Q: The target is a CHAD domain-containing protein from Cyanophyceae: MLRRNVQLMQPLLAEFRAACVELGLKLPASTPQIDRQVAQILTARGRLAKLHRQIQRYLIREMPPPMRQQLHTLLHSTSDLLQLADSLVFLAEEYPLDPEGSIACSRRLHLHKINVLAQMQRSLPLAIDTNAIGS

The starting nanobody, numbered sequentially, is: DVQLVESGGGLVQAGGSLGLSCAASGTIYGVLSMGWYRQAPGKQREMVATSYGRRYKIYADSAKGRFTISRDNAKNTVYLQMNSLKPEDTAVYYCNYERREENGPYEDYWGQGTQVTVSS

Backbone model:
């Protein structure tokens, strides 16, 4: 029973973690070029949108209540990251695409990631879900 | 709540061109993303081109240089111009519309699909 839940959740969690890396939540951007940062954000957004659709399809099925709760938690966290990705791109659209604008935008995006991540408690409980595998 | 109507599919010779369109109707507000996906038999649905935000267009590698996405926000309509078509482009093409309500969940909608068949 626990093994089947792990088999379903592991690939979904891997996609979620990959999107977090692509959004740059772990490290600040290494390049000031804003169009490269936006391209990486859009890659993460595409991954998150696909993940969101996958979770919604699973939630149509019958399943044990603990699994349904885990999927709802991941769906909400995925939706929150989609909102972050969208807000990052919309913020970037307010800056001119010259070097001075790119530097200012990079600082603004970094601050926004820090602020939103501090507020996204649902996105962080995935370590708890991973620990439940060991229990 | 939202309906997507695709048109423009059909049969075309290799090297030919087709234009697809997709009109969104119903409860429409601020378009976040409109785009095109395709699915060949026995394969996964894949992104072909997406128009995102005010100025970003994203293409699959297989579409770059041959396909062009454009959007008319006043009509809530997205277009895909497909040139230099190959038999490998044969698939059902689906329109996709993505939105987020203010402080609400992310939502996406899909059309019924339009068949594109490219003969050699």
């Amino acid at each position: 029973m626990l093994r089947r839940n792990v088999q379903l959740m592991q690939p979904l969690l891997a996609e979620f973690r990959a999107a977090c890396v692509e959004l740059g939540l772990k490290l600040p951007a290494s390049t000031p070029q804003i169009d490269r940062q936006v391209a990486q954000i859009l890659t993460a957004r595409g991954r998150l949108a696909k993940l969101h659709r996958q979770i919604q399809r699973y939630l149509i099925r019958e399943m044990p209540p603990p699994m349904r709760q885990q999927l709802h938690t991941l769906l909400h966290s995925t939706s929150d990251l989609l909102q972050l990705a969208d807000s990052l791109v919309f913020l970037a659209e307010e800056y001119p695409l010259d070097p001075e604008g790119s530097i200012a935008c990079s600082r603004r995006l970094h601050l926004h990631k820090i602020n939103v991540l501090a507020q996204m408690q649902r996105s962080l409980p995935l370590a708890i879900d991973t620990n439940a595998i060991g229990s | 709540d939202v309906q997507l109507v695709e048109s423009g599919g059909g049969l075309v010779q290799a090297g030919g061109s087709l234009g697809l369109s997709c009109a969104a109707s119903g409860t429409i507000y601020g378009v976040l993303s409109m785009g095109w996906y395709r699915q060949a038999p026995g394969k996964q649905r894949e992104m072909v081109a997406t128009s995102y935000g005010r100025r970003y267009k994203i293409y699959a590698d297989s579409a770059k240089g041959r396909f062009t996405i454009s959007r008319d926000n006043a009509k809530n309509t997205v277009y895909l111009q497909m040139n230099s078509l190959k038999p490998e482009d044969t698939a059902v093409y689906y329109c996709n519309y993505e939105r987020r309500e203010e402080n609400g969940p992310y939502e996406d909608y899909w059309g019924q699909g339009t068949q594109v068949t490219v003969s050699s």

All structures and binding effects here are inferred by computation, not measured.

The first mutant carries Y52R and Y56F. Binder Tyr52 touches target Leu42 and Val89 and hydrogen-bonds to Arg45 and Asp86, while binder Tyr56 rests on target Val38, Leu42, Val89 and Glu93. What happens?

A: It ranks far lower than the start, which remains the parent sequence. No reliable binding pose emerges, so neither swap can be singled out.

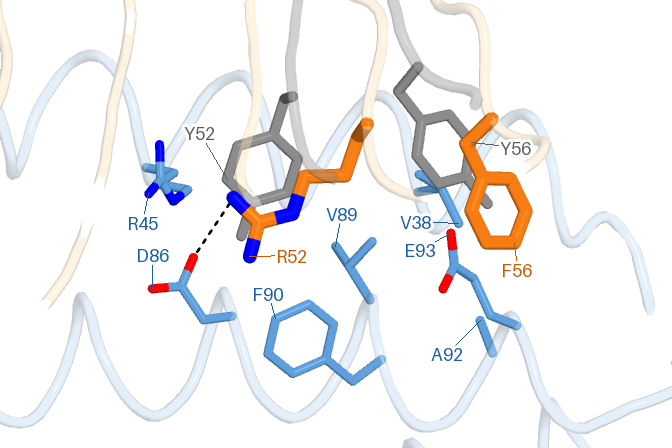
Y52R and Y56F near target Arg45, Asp86 and Val89, with old side chains gray, new ones orange and target residues blue. Here and below, any dashes link polar atoms that lie close in one sampled model; the text counts only contacts that most of the models share.

Q: What about Y56T with Y106F? Binder Tyr106 lies against target His52 and Leu82.

A: This pair also ranks far lower. Its placement is too uncertain for contacts to explain why.

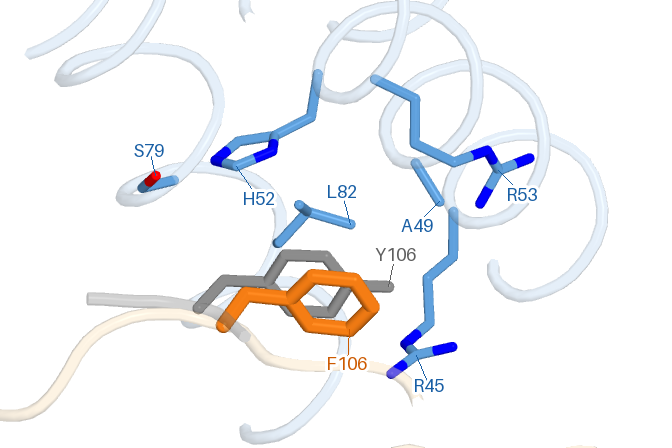
Y106F near target His52 and Leu82.

Q: Y52F, R55Y, Y56E and Y106D replace those three tyrosines plus binder Arg55, which touches target Glu93 and Leu97 and bonds to Ala92's backbone. How do they fare?

A: The mutant falls far below the parent sequence, without a dependable pose. Putting two carboxylates beside the target's leucines may be costly.

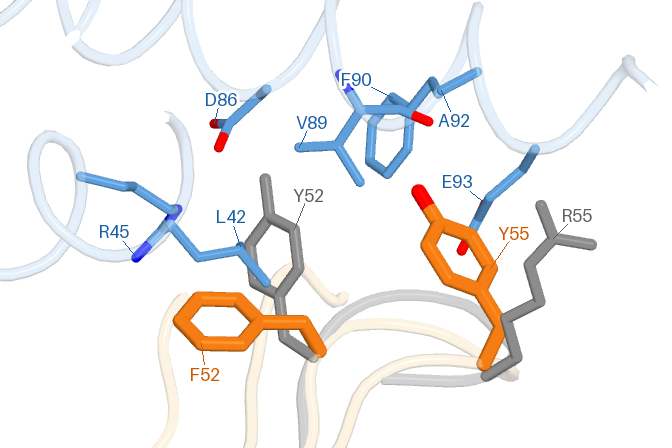
Y52F and R55Y laid onto the earlier pose, near target Arg45, Asp86 and Glu93.

Q: Next come L32R, P105L and Y106F. Binder Leu32 touches target Asp86 and Phe90, Pro105 has no steady partner, and Tyr106 meets target His52 and Leu82. The result?

A: It ranks higher and becomes the parent sequence. Arg32 lies against target Asp86, Leu105 reaches target Leu75 and His76, and Phe106 settles on target Ser79, Leu82 and Gln83. Binder Tyr37 gains a hydrogen bond to target Arg53, and binder Arg100 moves one from target Ser79 to Gln83. Charge pairing and added hydrophobic contact could both contribute.

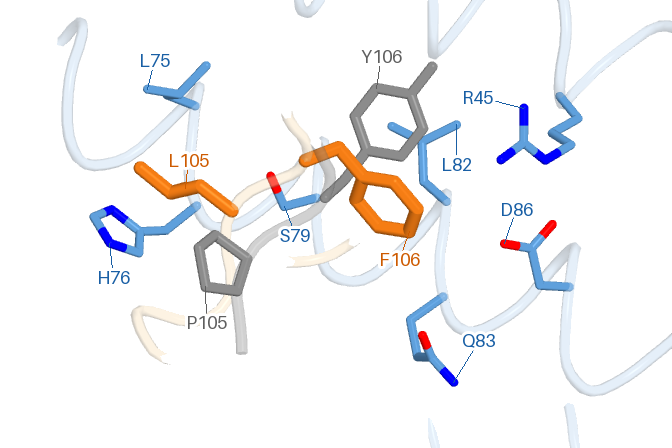
Y106F and P105L near target Leu75, His76 and Leu82.

Q: And Y52F, R54T, R55Y and D108S? Binder Tyr52 now rests on target Leu42 and Arg45, both arginines bond to target Glu93, and Asp108 forms a salt bridge with target Arg53.

A: Together they rank far lower, and no convincing complex is predicted. Losing the salt bridge is one of several possible causes.

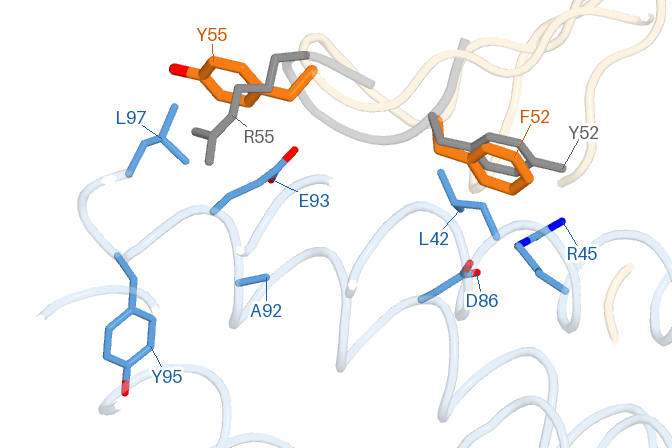
R55Y and Y52F laid onto the earlier pose, near target Leu42, Arg45 and Glu93.

Q: Suppose R55Y comes with F106W, giving up the arginine beside target Glu93 and the phenylalanine on target Ser79, Leu82 and Gln83?

A: That ranks far lower too, with no trustworthy pose. Lost positive charge or the bulkier ring might be responsible.

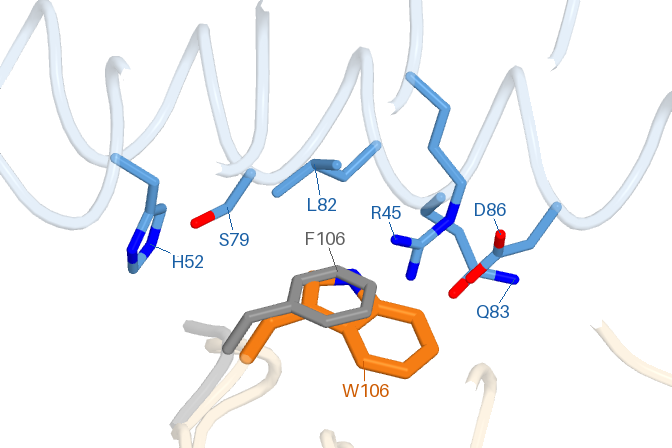
F106W laid onto the earlier pose, near target Ser79, Leu82 and Gln83.

Q: How about S33T, G104W and L105I? Binder Ser33 grazes target Arg45, Gly104 grazes target Ser79, and Leu105 covers target Leu75 and His76.

A: The mutant ranks lower, so the parent sequence stays. Trp104 meets target Gln83 and makes a backbone bond to Ser79, but Ile105 only brushes target Gln56. The hydrogen bonds recently gained by binder Tyr37 and Arg100 vanish. The CDR3 loop seems to shift, losing more than it gains.

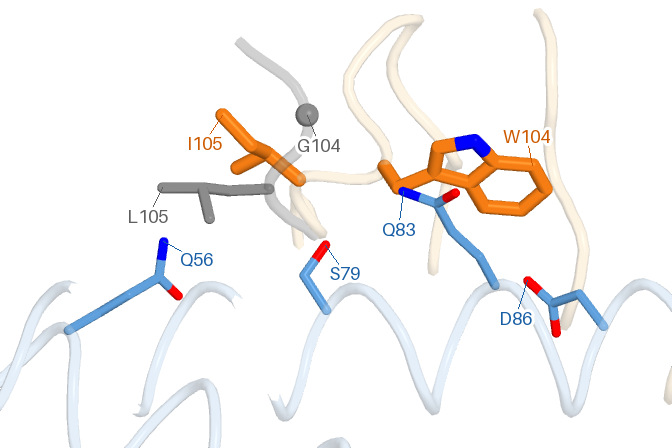
G104W and L105I near target Gln56, Ser79 and Gln83, with the old binder laid onto the new pose.

Q: What of G53N, R54D, Y56W and F106N? Binder Gly53 and Arg54 adjoin target Glu93, Tyr56 covers the patch around target Val89, and Phe106 the one around target Leu82.

A: They rank far lower and leave the pose unresolved. Aspartate may repel target Glu93, and asparagine probably replaces a hydrophobic ring poorly.

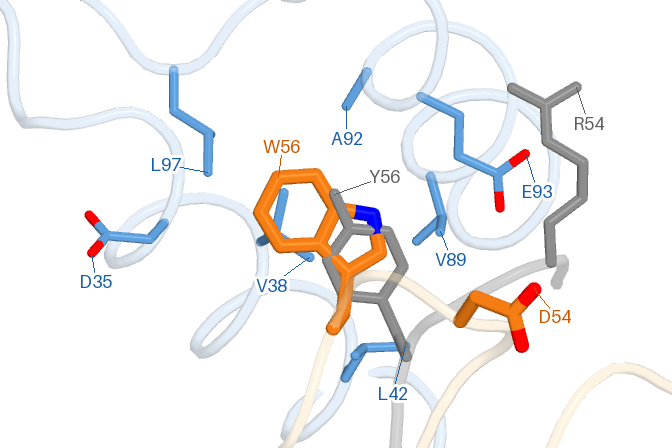
Y56W and R54D near target Val38, Val89 and Glu93.

Q: Now Y56T is paired with E107N. Binder Tyr56 still touches target Val38, Leu42, Val89 and Glu93, while Glu107 has no lasting contact. Where does this land?

A: It ranks higher, and both swaps are kept. Thr56 retains target Val89 and hydrogen-bonds to Glu93 through backbone and side chain, while Asn107 skims target Gln56. This may outweigh binder Tyr37 losing its bond and Arg54 losing some contact with target Glu93. Yet Y56T with Y106F ranks far lower in the starting sequence, so threonine's value apparently depends on the rest of the binder.

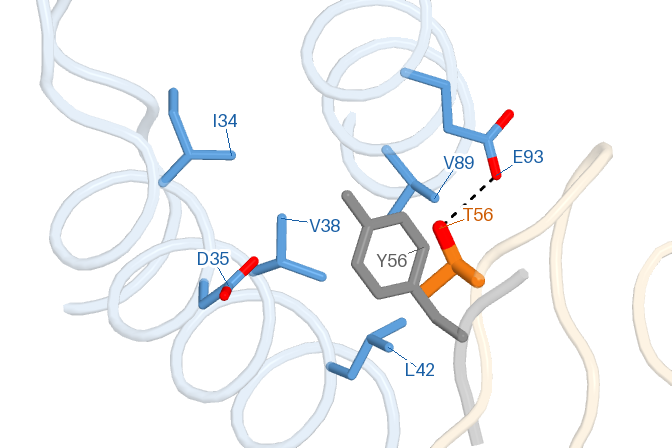
Y56T near target Val89 and Glu93.

Q: What do I28T and R100K do? Binder Ile28 has no steady contact, and Arg100 leans on and bonds to target Gln83.

A: They lift the ranking, giving a new parent sequence. Lys100 keeps the hydrogen bond, and binder Arg32 adds its own to target Gln83. The smaller lysine may leave room for it, though Thr28, still without a partner, could act indirectly.

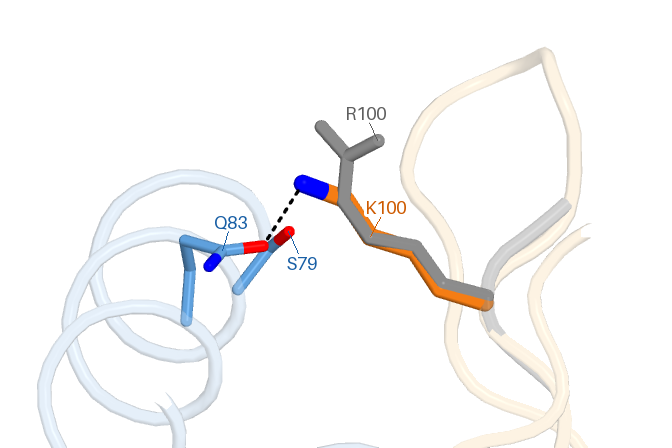
R100K near target Ser79 and Gln83.

Q: And Y29S, G30N, I58L and E102P? Of these binder residues, only Ile58 steadily touches the target, at Leu42.

A: This mutant ranks higher and is carried forward. Leu58 touches the same leucine and the others gain no partners, so contacts don't explain the improvement.

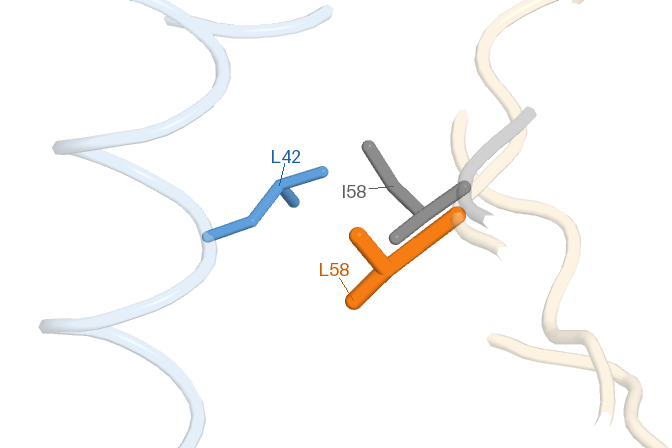
I58L beside target Leu42.

Q: Consider R32N with L105I. Binder Arg32 bonds to target Gln83 and now forms a salt bridge with Asp86, while Leu105 sits on target Leu75. What follows?

A: The pair ranks lower. Asn32 hydrogen-bonds to target Asp86 but has neither the salt bridge nor the Gln83 bond, and Ile105 touches target Gln56 and Leu75. The missing charge is a plausible cause, although L105I may share the blame.

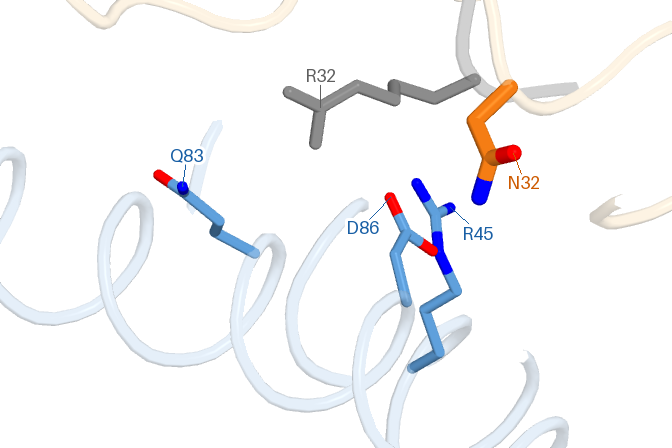
R32N near target Gln83 and Asp86.

Q: What about Y52L, G53R and R55S? Binder Tyr52 rests on target Leu42 and Arg45, Gly53 lightly meets target Val89, Phe90 and Glu93, and Arg55 bonds to that glutamate.

A: They rank far below the parent sequence, with no credible placement. Arginine may not fit where glycine sits, and the shorter side chains may forfeit contacts.

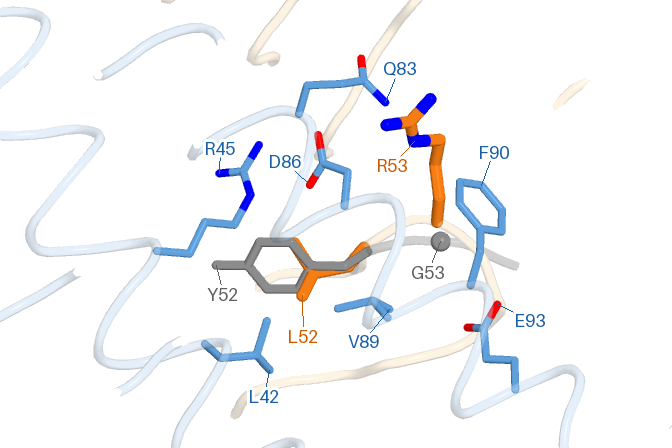
Y52L and G53R laid onto the earlier pose, near target Leu42, Arg45 and Phe90.

Q: How do R32Y and R54L compare? Binder Arg32 holds target Gln83 and Asp86, while Arg54 touches target Phe90 and bonds through its backbone to Glu93.

A: The mutant ranks far lower. Leu54 preserves those contacts, while Tyr32 lies on target Asp86 and Phe90 without arginine's salt bridge or hydrogen bond. Removing two positive charges beside this acidic stretch probably hurts.

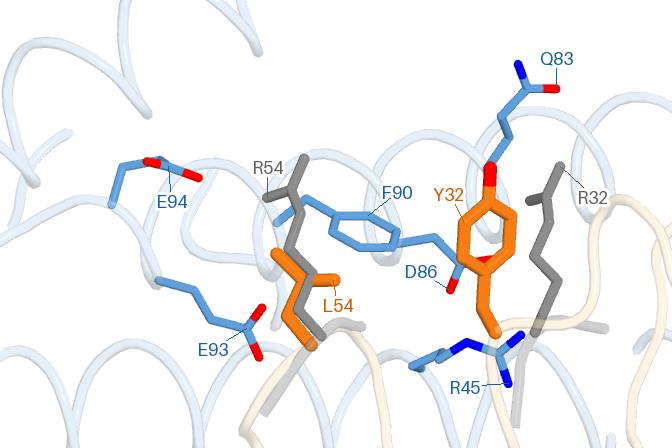
R32Y and R54L near target Asp86, Phe90 and Glu93.

Q: And if R32Y instead joins N103Q and G104Y? Binder Asn103 grazes target His76, and Gly104's backbone bonds to target Ser79.

A: Again the ranking is far lower. Gln103 has no stable partner, but Tyr104 keeps the backbone bond and reaches target His76, and neighbouring binder residues add packing. Tyr32 once more lacks the salt bridge and hydrogen bond, suggesting that extra packing cannot replace them.

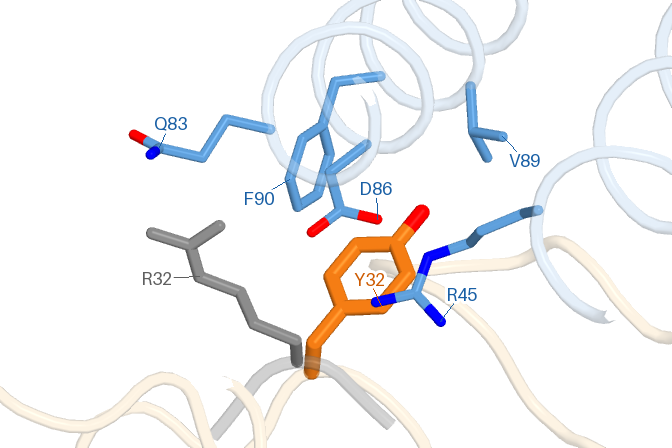
R32Y near target Gln83, Asp86 and Phe90.

Q: Which design ranks highest overall?

A: The one carrying I28T, Y29S, G30N, L32R, Y56T, I58L, R100K, E102P, P105L, Y106F and E107N. It ranks far higher than the start, with a confidently predicted interface: DVQLVESGGGLVQAGGSLGLSCAASGTTSNVRSMGWYRQAPGKQREMVATSYGRRTKLYADSAKGRFTISRDNAKNTVYLQMNSLKPEDTAVYYCNYERKEPNGLFNDYWGQGTQVTVSS

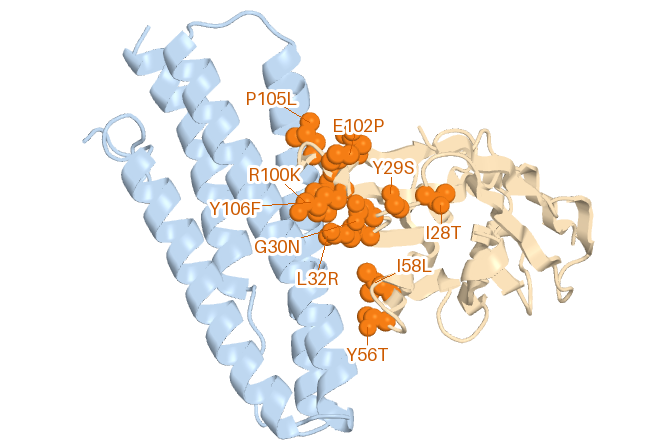
The final complex, with the target pale blue, the binder pale orange and side chains that differ from the start as orange spheres.

Q: What does this target want from a binder?

A: The predictions favor complementary charges along its helices. Binder Arg32 pairs with target Asp86 and, like Lys100, bonds to target Gln83. Binder Glu98 pairs with target Arg45 and Arg53, and Asp108 with the latter. In CDR2, Arg54, Arg55 and Thr56 hold target Glu93, largely through backbone hydrogen bonds.

They also favor hydrophobic side chains on the target's leucines: binder Tyr52 and Leu58 on Leu42, Leu105 on Leu75, and Phe106 on Leu82.

Every mutant that replaces binder Arg32, Tyr52, Arg54 or Arg55, enlarges Gly53 or Gly104, or puts isoleucine at 105 ranks lower. Those swaps look best avoided, though none appears alone, so each one's cost remains an inference.